Biochemist: The target is a tyrosine-type recombinase/integrase from Enterobacteriaceae.

Target sequence: TGYTGSVITKTATQIIMLTGVRTQELRFACWEDIDFDKKLWEIPAEAMKMKRPHIVPLPDQVIALFKQLEPISKHHPLVFIGRNDPRKPISKESIN

Starting binder: LYHLLSELLWRVAEEVGVRSDEIKREFASAVVEIARNEAGNNPEAVLAIYERAKRVAKDMFGQ

Predicted starting complex, target first:
Amino acid sequence: TGYTGSVITKTATQIIMLTGVRTQELRFACWEDIDFDKKLWEIPAEAMKMKRPHIVPLPDQVIALFKQLEPISKHHPLVFIGRNDPRKPISKESIN
Amino acid sequence: LYHLLSELLWRVAEEVGVRSDEIKREFASAVVEIARNEAGNNPEAVLAIYERAKRVAKDMFGQ
């Protein structure tokens, strides 16, 4: 719990701080939504109040943060996997 | 400068409801790393990062 959850929480915090995305958008990030070649993250319209997808440009340090999670979660669709079920995102309950 | 920032961030996490010492420490550590990389020793930049981190903590933990 400590090592894996610790890395995911720290990495999520830093990505939110650096990009300005909302926690709910980040929790549901999928690896398929991130284009590492173009350095873009397409956030689906369902996660946005503006009713259209949002393209977030990713600086190299944010790309590196996502890549830190590859050994942990790239086998799953979600980037920020839940502690008990990798098919679910990290939850606020786990954080509290 | 960063010892104070770390303590303030730990307390921010506590105030929004985080009980886990591990989570409070990781939150504070994450923000301090950003501050070292982006703000250096500039107090206005550190304050801006702190205020942004308060909003992030409320979003992540407080709701």
């Amino acid at each position: 719990t400590g090592y894996t959850g610790s890395v995911i929480t720290k990495t999520a915090t830093q990505i939110i701080m650096l990009t300005g995305v909302r926690t709910q958008e980040l929790r549901f990030a999928c690896w398929e939504d991130i284009d590492f070649d173009k350095k873009l993250w397409e956030i689906p319209a369902e996660a946005m109040k503006m009713k259209r997808p949002h393209i977030v440009p990713l600086p190299d340090q944010v790309i590196a943060l996502f890549k830190q999670l590859e050994p942990i979660s790239k086998h799953h669709p979600l980037v920020f996997i839940g502690r008990n079920d990798p098919r679910k995102p990290i939850s606020k309950e786990s954080i509290n | 400068l960063y010892h104070l920032l770390s303590e303030l961030l730990w307390r921010v996490a506590e105030e929004v409801g985080v009980r886990s010492d591990e989570i409070k420490r990781e939150f504070a550590s994450a923000v301090v790393e950003i501050a070292r990389n982006e703000a250096g020793n500039n107090p206005e930049a550190v304050l801006a990062i702190y205020e942004r981190a308060k909003r992030v903590a409320k979003d992540m933990f407080g709701q």

Structural biologist: All the structures and binding changes we discuss are computed predictions, not laboratory measurements.

Biochemist: What happens when the binder takes E26->D, A30->D and E33->Q?

Structural biologist: Predicted affinity falls, so the starting design remains our reference, the best so far. All three sit in the binder's helix 2. Position 33 loses its salt bridge to target K10 and its hydrogen bond to Q14. D30 pairs with K10 instead, but gives up alanine's packing on target T13 and backbone hydrogen bond to Q14. D26 leaves target S6, and the whole binder shifts. No single mutation can be blamed.

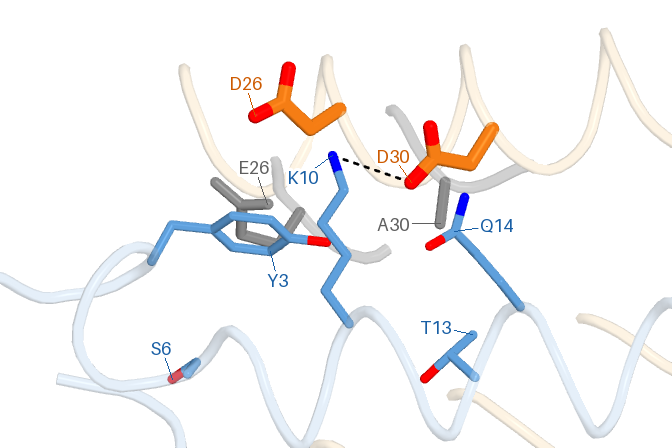
A30->D and E26->D near target Y3, S6, K10, T13 and Q14, with old side chains gray, new ones orange and target residues blue. In every panel, a dashed line is a polar contact in that particular model; the text counts only contacts that most of the models share.

Biochemist: And E26->D with E38->Q and R52->K?

Structural biologist: Predicted affinity rises, and this mutant becomes the reference. Where E26 only rests against target S6, the shorter aspartate hydrogen-bonds to it and also packs against T9 and K10. Binder Q38 stays peripheral, K52 in helix 3 keeps arginine's contacts with target M17, and binder I23 now meets target N96. D26 is a plausible contributor, but it isn't isolated, and it makes none of these firm contacts in the previous mutant.

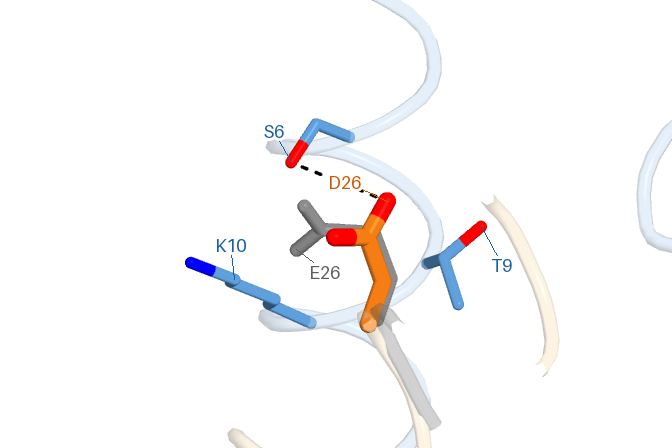
E26->D beside target S6, T9 and K10.

Biochemist: What does K52->I do?

Structural biologist: It leaves predicted affinity about level, so K52 stays. Isoleucine cannot donate lysine's hydrogen bond to the backbone of target M17, but it still packs against that methionine, as binder V31 now does too. Either the bond matters little or the added packing compensates.

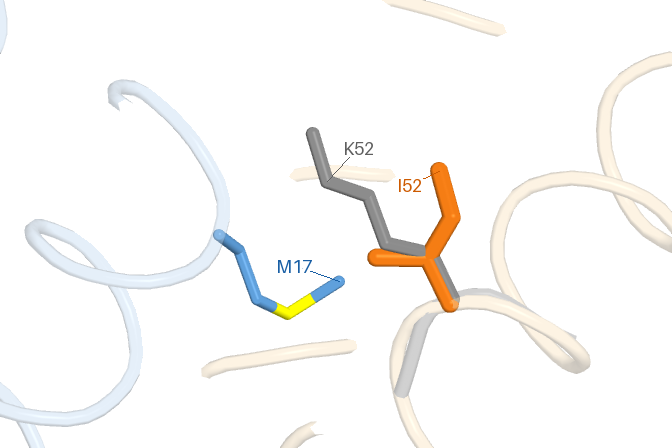
K52->I beside target M17.

Biochemist: How about D59->W?

Structural biologist: Predicted affinity falls sharply, and the reference keeps D59. From helix 3, this aspartate hydrogen-bonds to both the backbone and side chain of target T23. Tryptophan is far bulkier and lacks the carboxylate oxygens that accept such bonds. That probably explains the loss, though the mutant has no reliable bound arrangement to inspect.

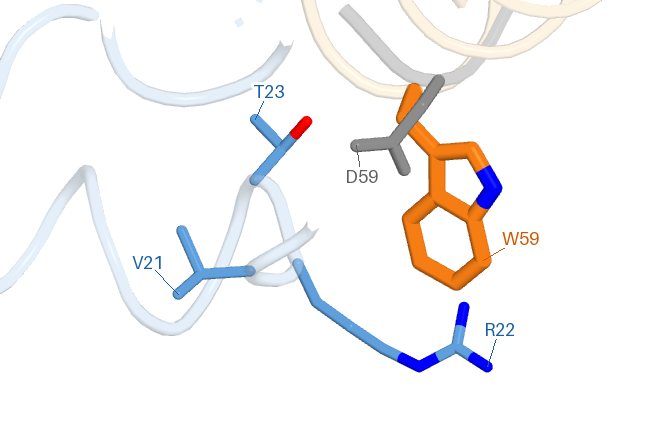
D59->W near target V21, R22 and T23.

Biochemist: What comes of E22->H, I34->E and F61->K together?

Structural biologist: A steep fall in predicted affinity, so none is kept. In the reference, binder I34 lies against target Q14, M17 and L18, and binder F61 against I95 and N96, while E22 only grazes the target. The mutant cannot be placed with confidence. Putting charges at two largely hydrophobic contacts is the likely cost, but their shares are unknown.

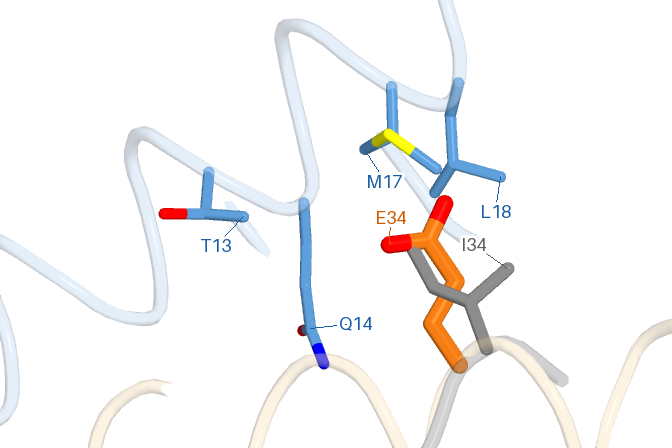
I34->E, laid onto the reference pose, with target T13, Q14, M17 and L18.

Biochemist: And I23->V, I49->F and D59->F?

Structural biologist: Predicted affinity falls far below the reference, which stands. No convincing complex emerges. Phenylalanine cannot make D59's hydrogen bonds to target T23, echoing the tryptophan result. Still, shortening binder I23 against target N96, or enlarging I49 at the edge of target M17, could also contribute.

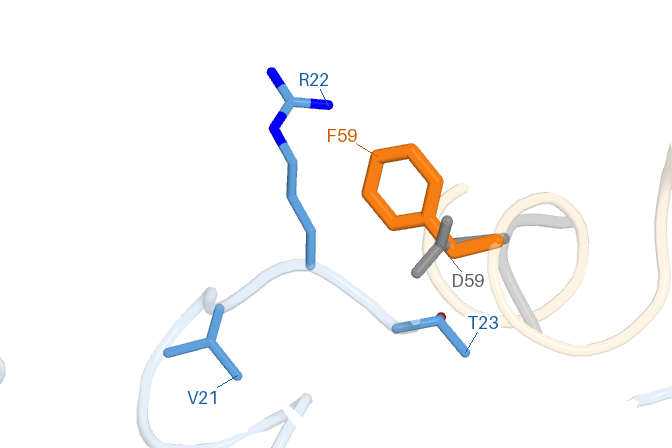
D59->F near target V21, R22 and T23.

Biochemist: What about N37->S?

Structural biologist: Predicted affinity is essentially unchanged, and N37 is retained. Asparagine and serine at this helix 2 position both just brush target Q61, so there seems to be little to gain or lose in the exchange.

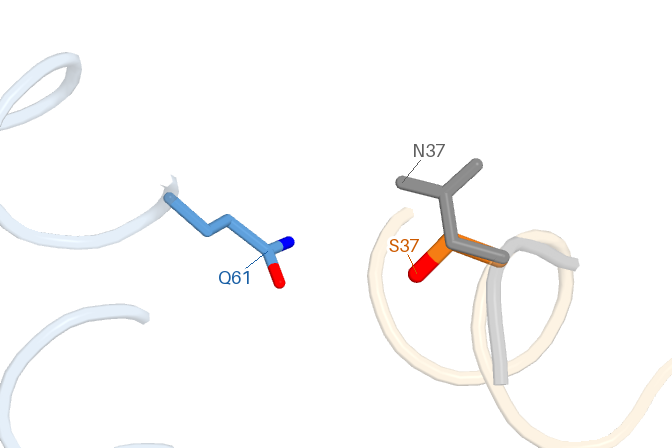
N37->S near target Q61.

Biochemist: How does E33->N fare?

Structural biologist: There is a large fall in predicted affinity, so E33 stays. The glutamate hydrogen-bonds to target Q14, and with asparagine the binder's placement becomes uncertain. Asparagine is shorter and neutral, so reach or charge may matter. The earlier Q33, in a triple mutant, also loses contact despite keeping the length, which hints at a role for charge near target K10.

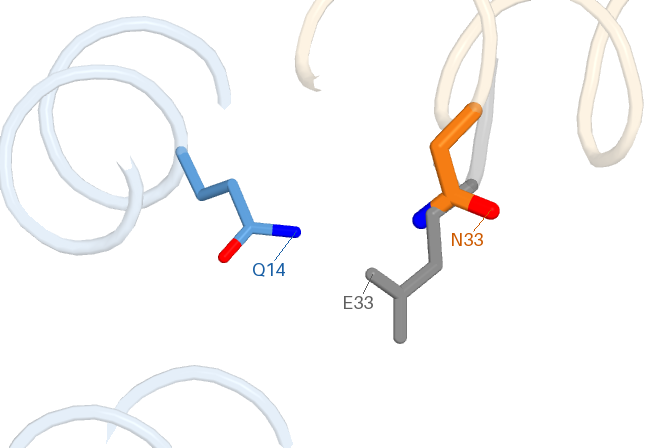
E33->N beside target Q14.

Biochemist: Suppose the binder has R19->Q, I34->S and V56->W?

Structural biologist: Predicted affinity falls heavily, and all three are dropped. Binder V56 in helix 3 touches target I16 and M17; tryptophan adds A12, T13, T23 and L26, with a hydrogen bond to T13. Meanwhile helix 2 loosens: S34 retains only target M17, D26 loses target T9, and A30 loses its backbone bond to target Q14. Loop position 19 stays marginal. Extra contact at one site apparently fails to offset losses elsewhere, and the bulky ring may even cause some of them.

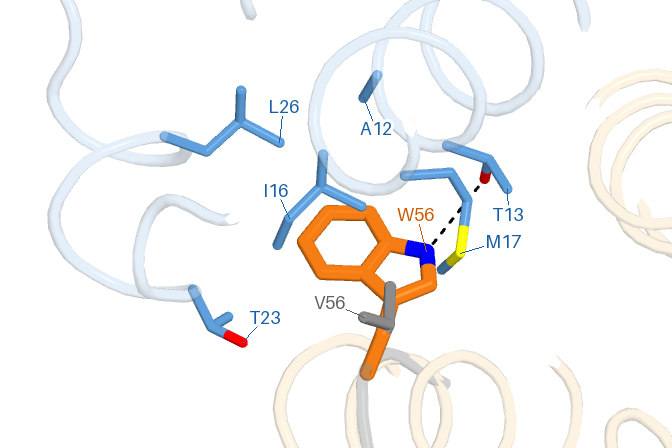
V56->W, with the old binder laid onto the new pose, among target A12, T13, I16, M17, T23 and L26.

Biochemist: What is the effect of A53->R?

Structural biologist: Predicted affinity falls a long way, leaving the reference as it is. The methyl group of A53, in helix 3, sits against target M17. The mutant yields no dependable pose, but I would infer that a long, charged arginine fits poorly in that close, nonpolar spot.

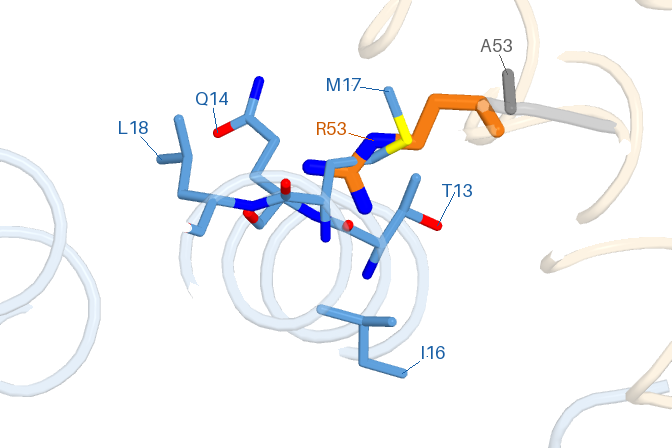
A53->R, laid onto the reference pose, with target T13, Q14, I16, M17 and L18.

Biochemist: And E22->Q, E44->A and A53->G?

Structural biologist: This time predicted affinity rises, and all three enter the reference. The contacts don't explain why. Binder Q22 only skims target S6, position 44 has no lasting target contact either way, and G53 touches target M17 less than alanine does. The mutant sheds two negative charges, but their effect cannot be separated from the glycine's.

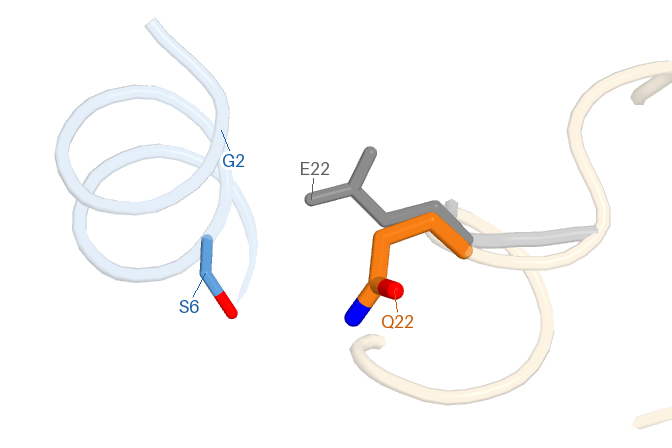
E22->Q near target G2 and S6.

Biochemist: What happens with A30->L?

Structural biologist: Predicted affinity falls steeply, so alanine stays. A30 nestles among target K10, T13 and Q14, close enough for its backbone to hydrogen-bond to Q14. With leucine there is no well-defined complex, probably because the larger side chain holds the two helices apart.

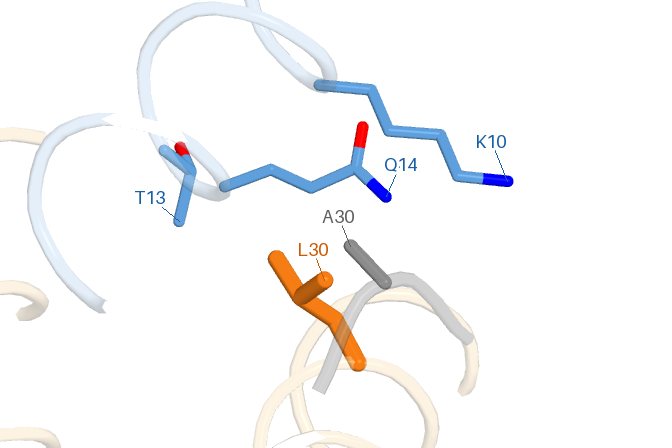
A30->L among target K10, T13 and Q14.

Biochemist: How about I23->A, A30->S and I34->L?

Structural biologist: The fall in predicted affinity is large, and none carries forward. A23 loses isoleucine's packing against target N96. S30 keeps the backbone bond to target Q14, but neither it nor L34 packs against that residue any longer, although L34 still meets target M17 and L18. Binder D26 also loses packing against target S6 and T9. Modest changes in shape seem to add up along helix 2.

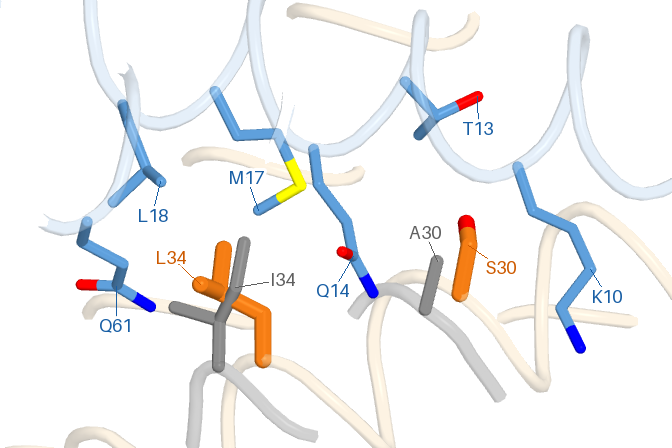
A30->S and I34->L with target K10, T13, Q14, M17, L18 and Q61.

Biochemist: What does L1->M give?

Structural biologist: A rise in predicted affinity, so M1 joins the reference. Neither leucine nor methionine at the binder's N-terminus makes sustained contact with the target, so the interface offers no explanation.

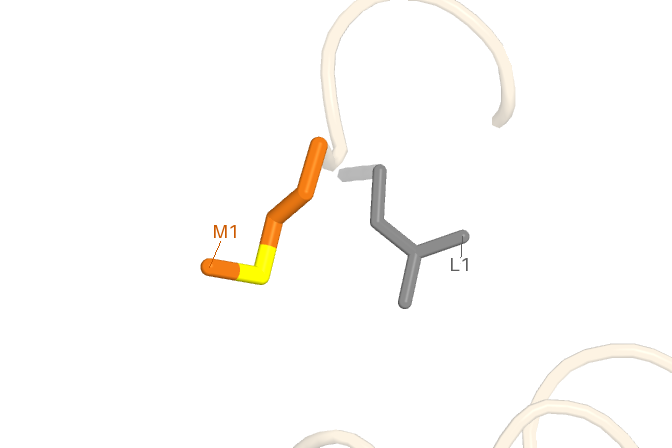
L1->M, with no target residue close enough to be drawn.

Biochemist: How does F27->N turn out?

Structural biologist: It brings a large fall in predicted affinity, and the reference holds on to F27. In helix 2, the phenylalanine lies against target T13, whereas the asparagine mutant settles into no clear binding position. A small polar amide probably cannot replace the ring's broad nonpolar surface.

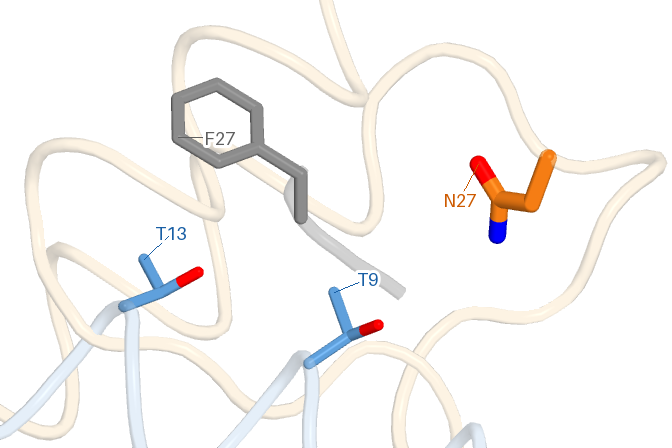
F27->N, laid onto the reference pose, with target T9 and T13.

Biochemist: And A30->L on this reference?

Structural biologist: Predicted affinity again falls sharply, and A30 is kept. Alanine's snug fit against target K10, T13 and Q14 gives way to a binder with no trustworthy placement. The result supports the idea that there is little room here.

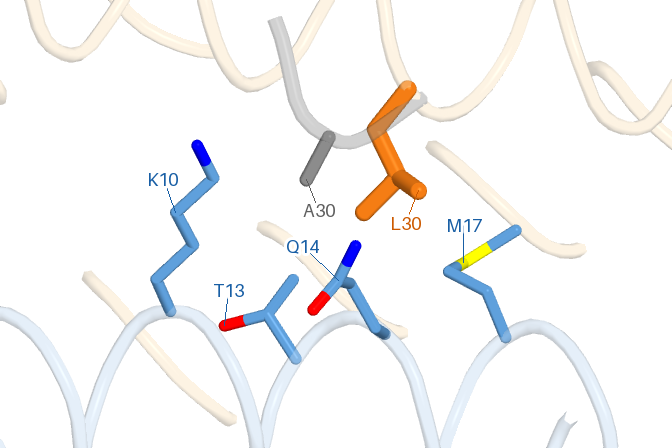
A30->L with target K10, T13, Q14 and M17.

Biochemist: What about V18->A?

Structural biologist: Predicted affinity rises, making this mutant the reference. Valine in this binder loop hardly reaches target N96. With alanine, the backbones of binder A18 and its neighbor G17 both hydrogen-bond to that asparagine. The smaller side chain presumably lets the loop draw closer.

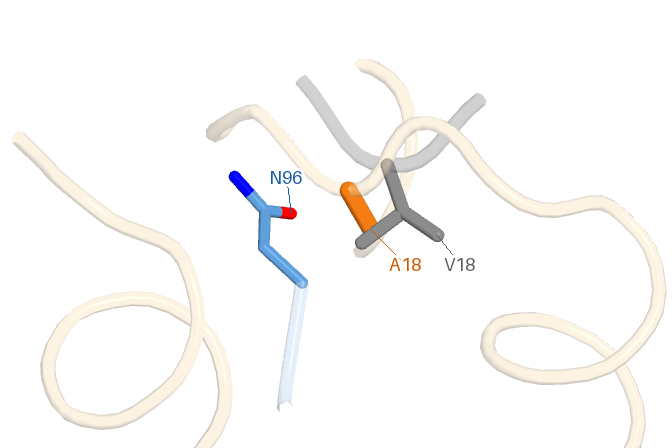
V18->A beside target N96.

Biochemist: Which design is best overall?

Structural biologist: That last mutant, whose predicted affinity is far above the starting design's and whose interface is modelled with confidence. It carries L1->M, V18->A, E22->Q, E26->D, E38->Q, E44->A, R52->K and A53->G.

Final binder: MYHLLSELLWRVAEEVGARSDQIKRDFASAVVEIARNQAGNNPAAVLAIYEKGKRVAKDMFGQ

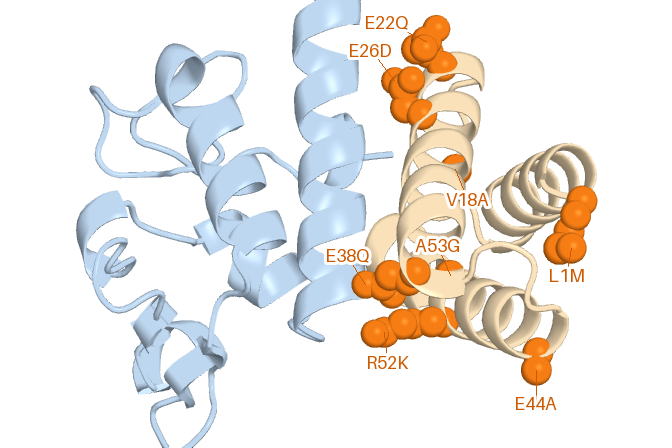
The final complex, with the target pale blue, the binder pale orange and side chains that differ from the start as orange spheres.

Biochemist: So what does this target want from a binder?

Structural biologist: The predictions favor two binder helices fitted closely against the target's helical stretch from S6 to L18. On helix 2, that means aspartate at 26 for target S6, phenylalanine at 27 for T13, a small alanine at 30, glutamate at 33 for Q14, and isoleucine at 34 for M17 and L18. On helix 3, they favor a very small residue at 53, hydrophobic V56 and M60 against target I16, F61 against target I95, and aspartate at 59 to hydrogen-bond with target T23. Alanine at loop position 18 appears to help the backbone reach target N96, while positions 37 and 52 tolerate the substitutions tried.

They disfavor bulk at 30, 53 and 59, and asparagine at 27 or 33. Polar or charged replacements at 34 and 61, and tryptophan at 56, also look unfavorable, although that evidence comes only from combined mutations.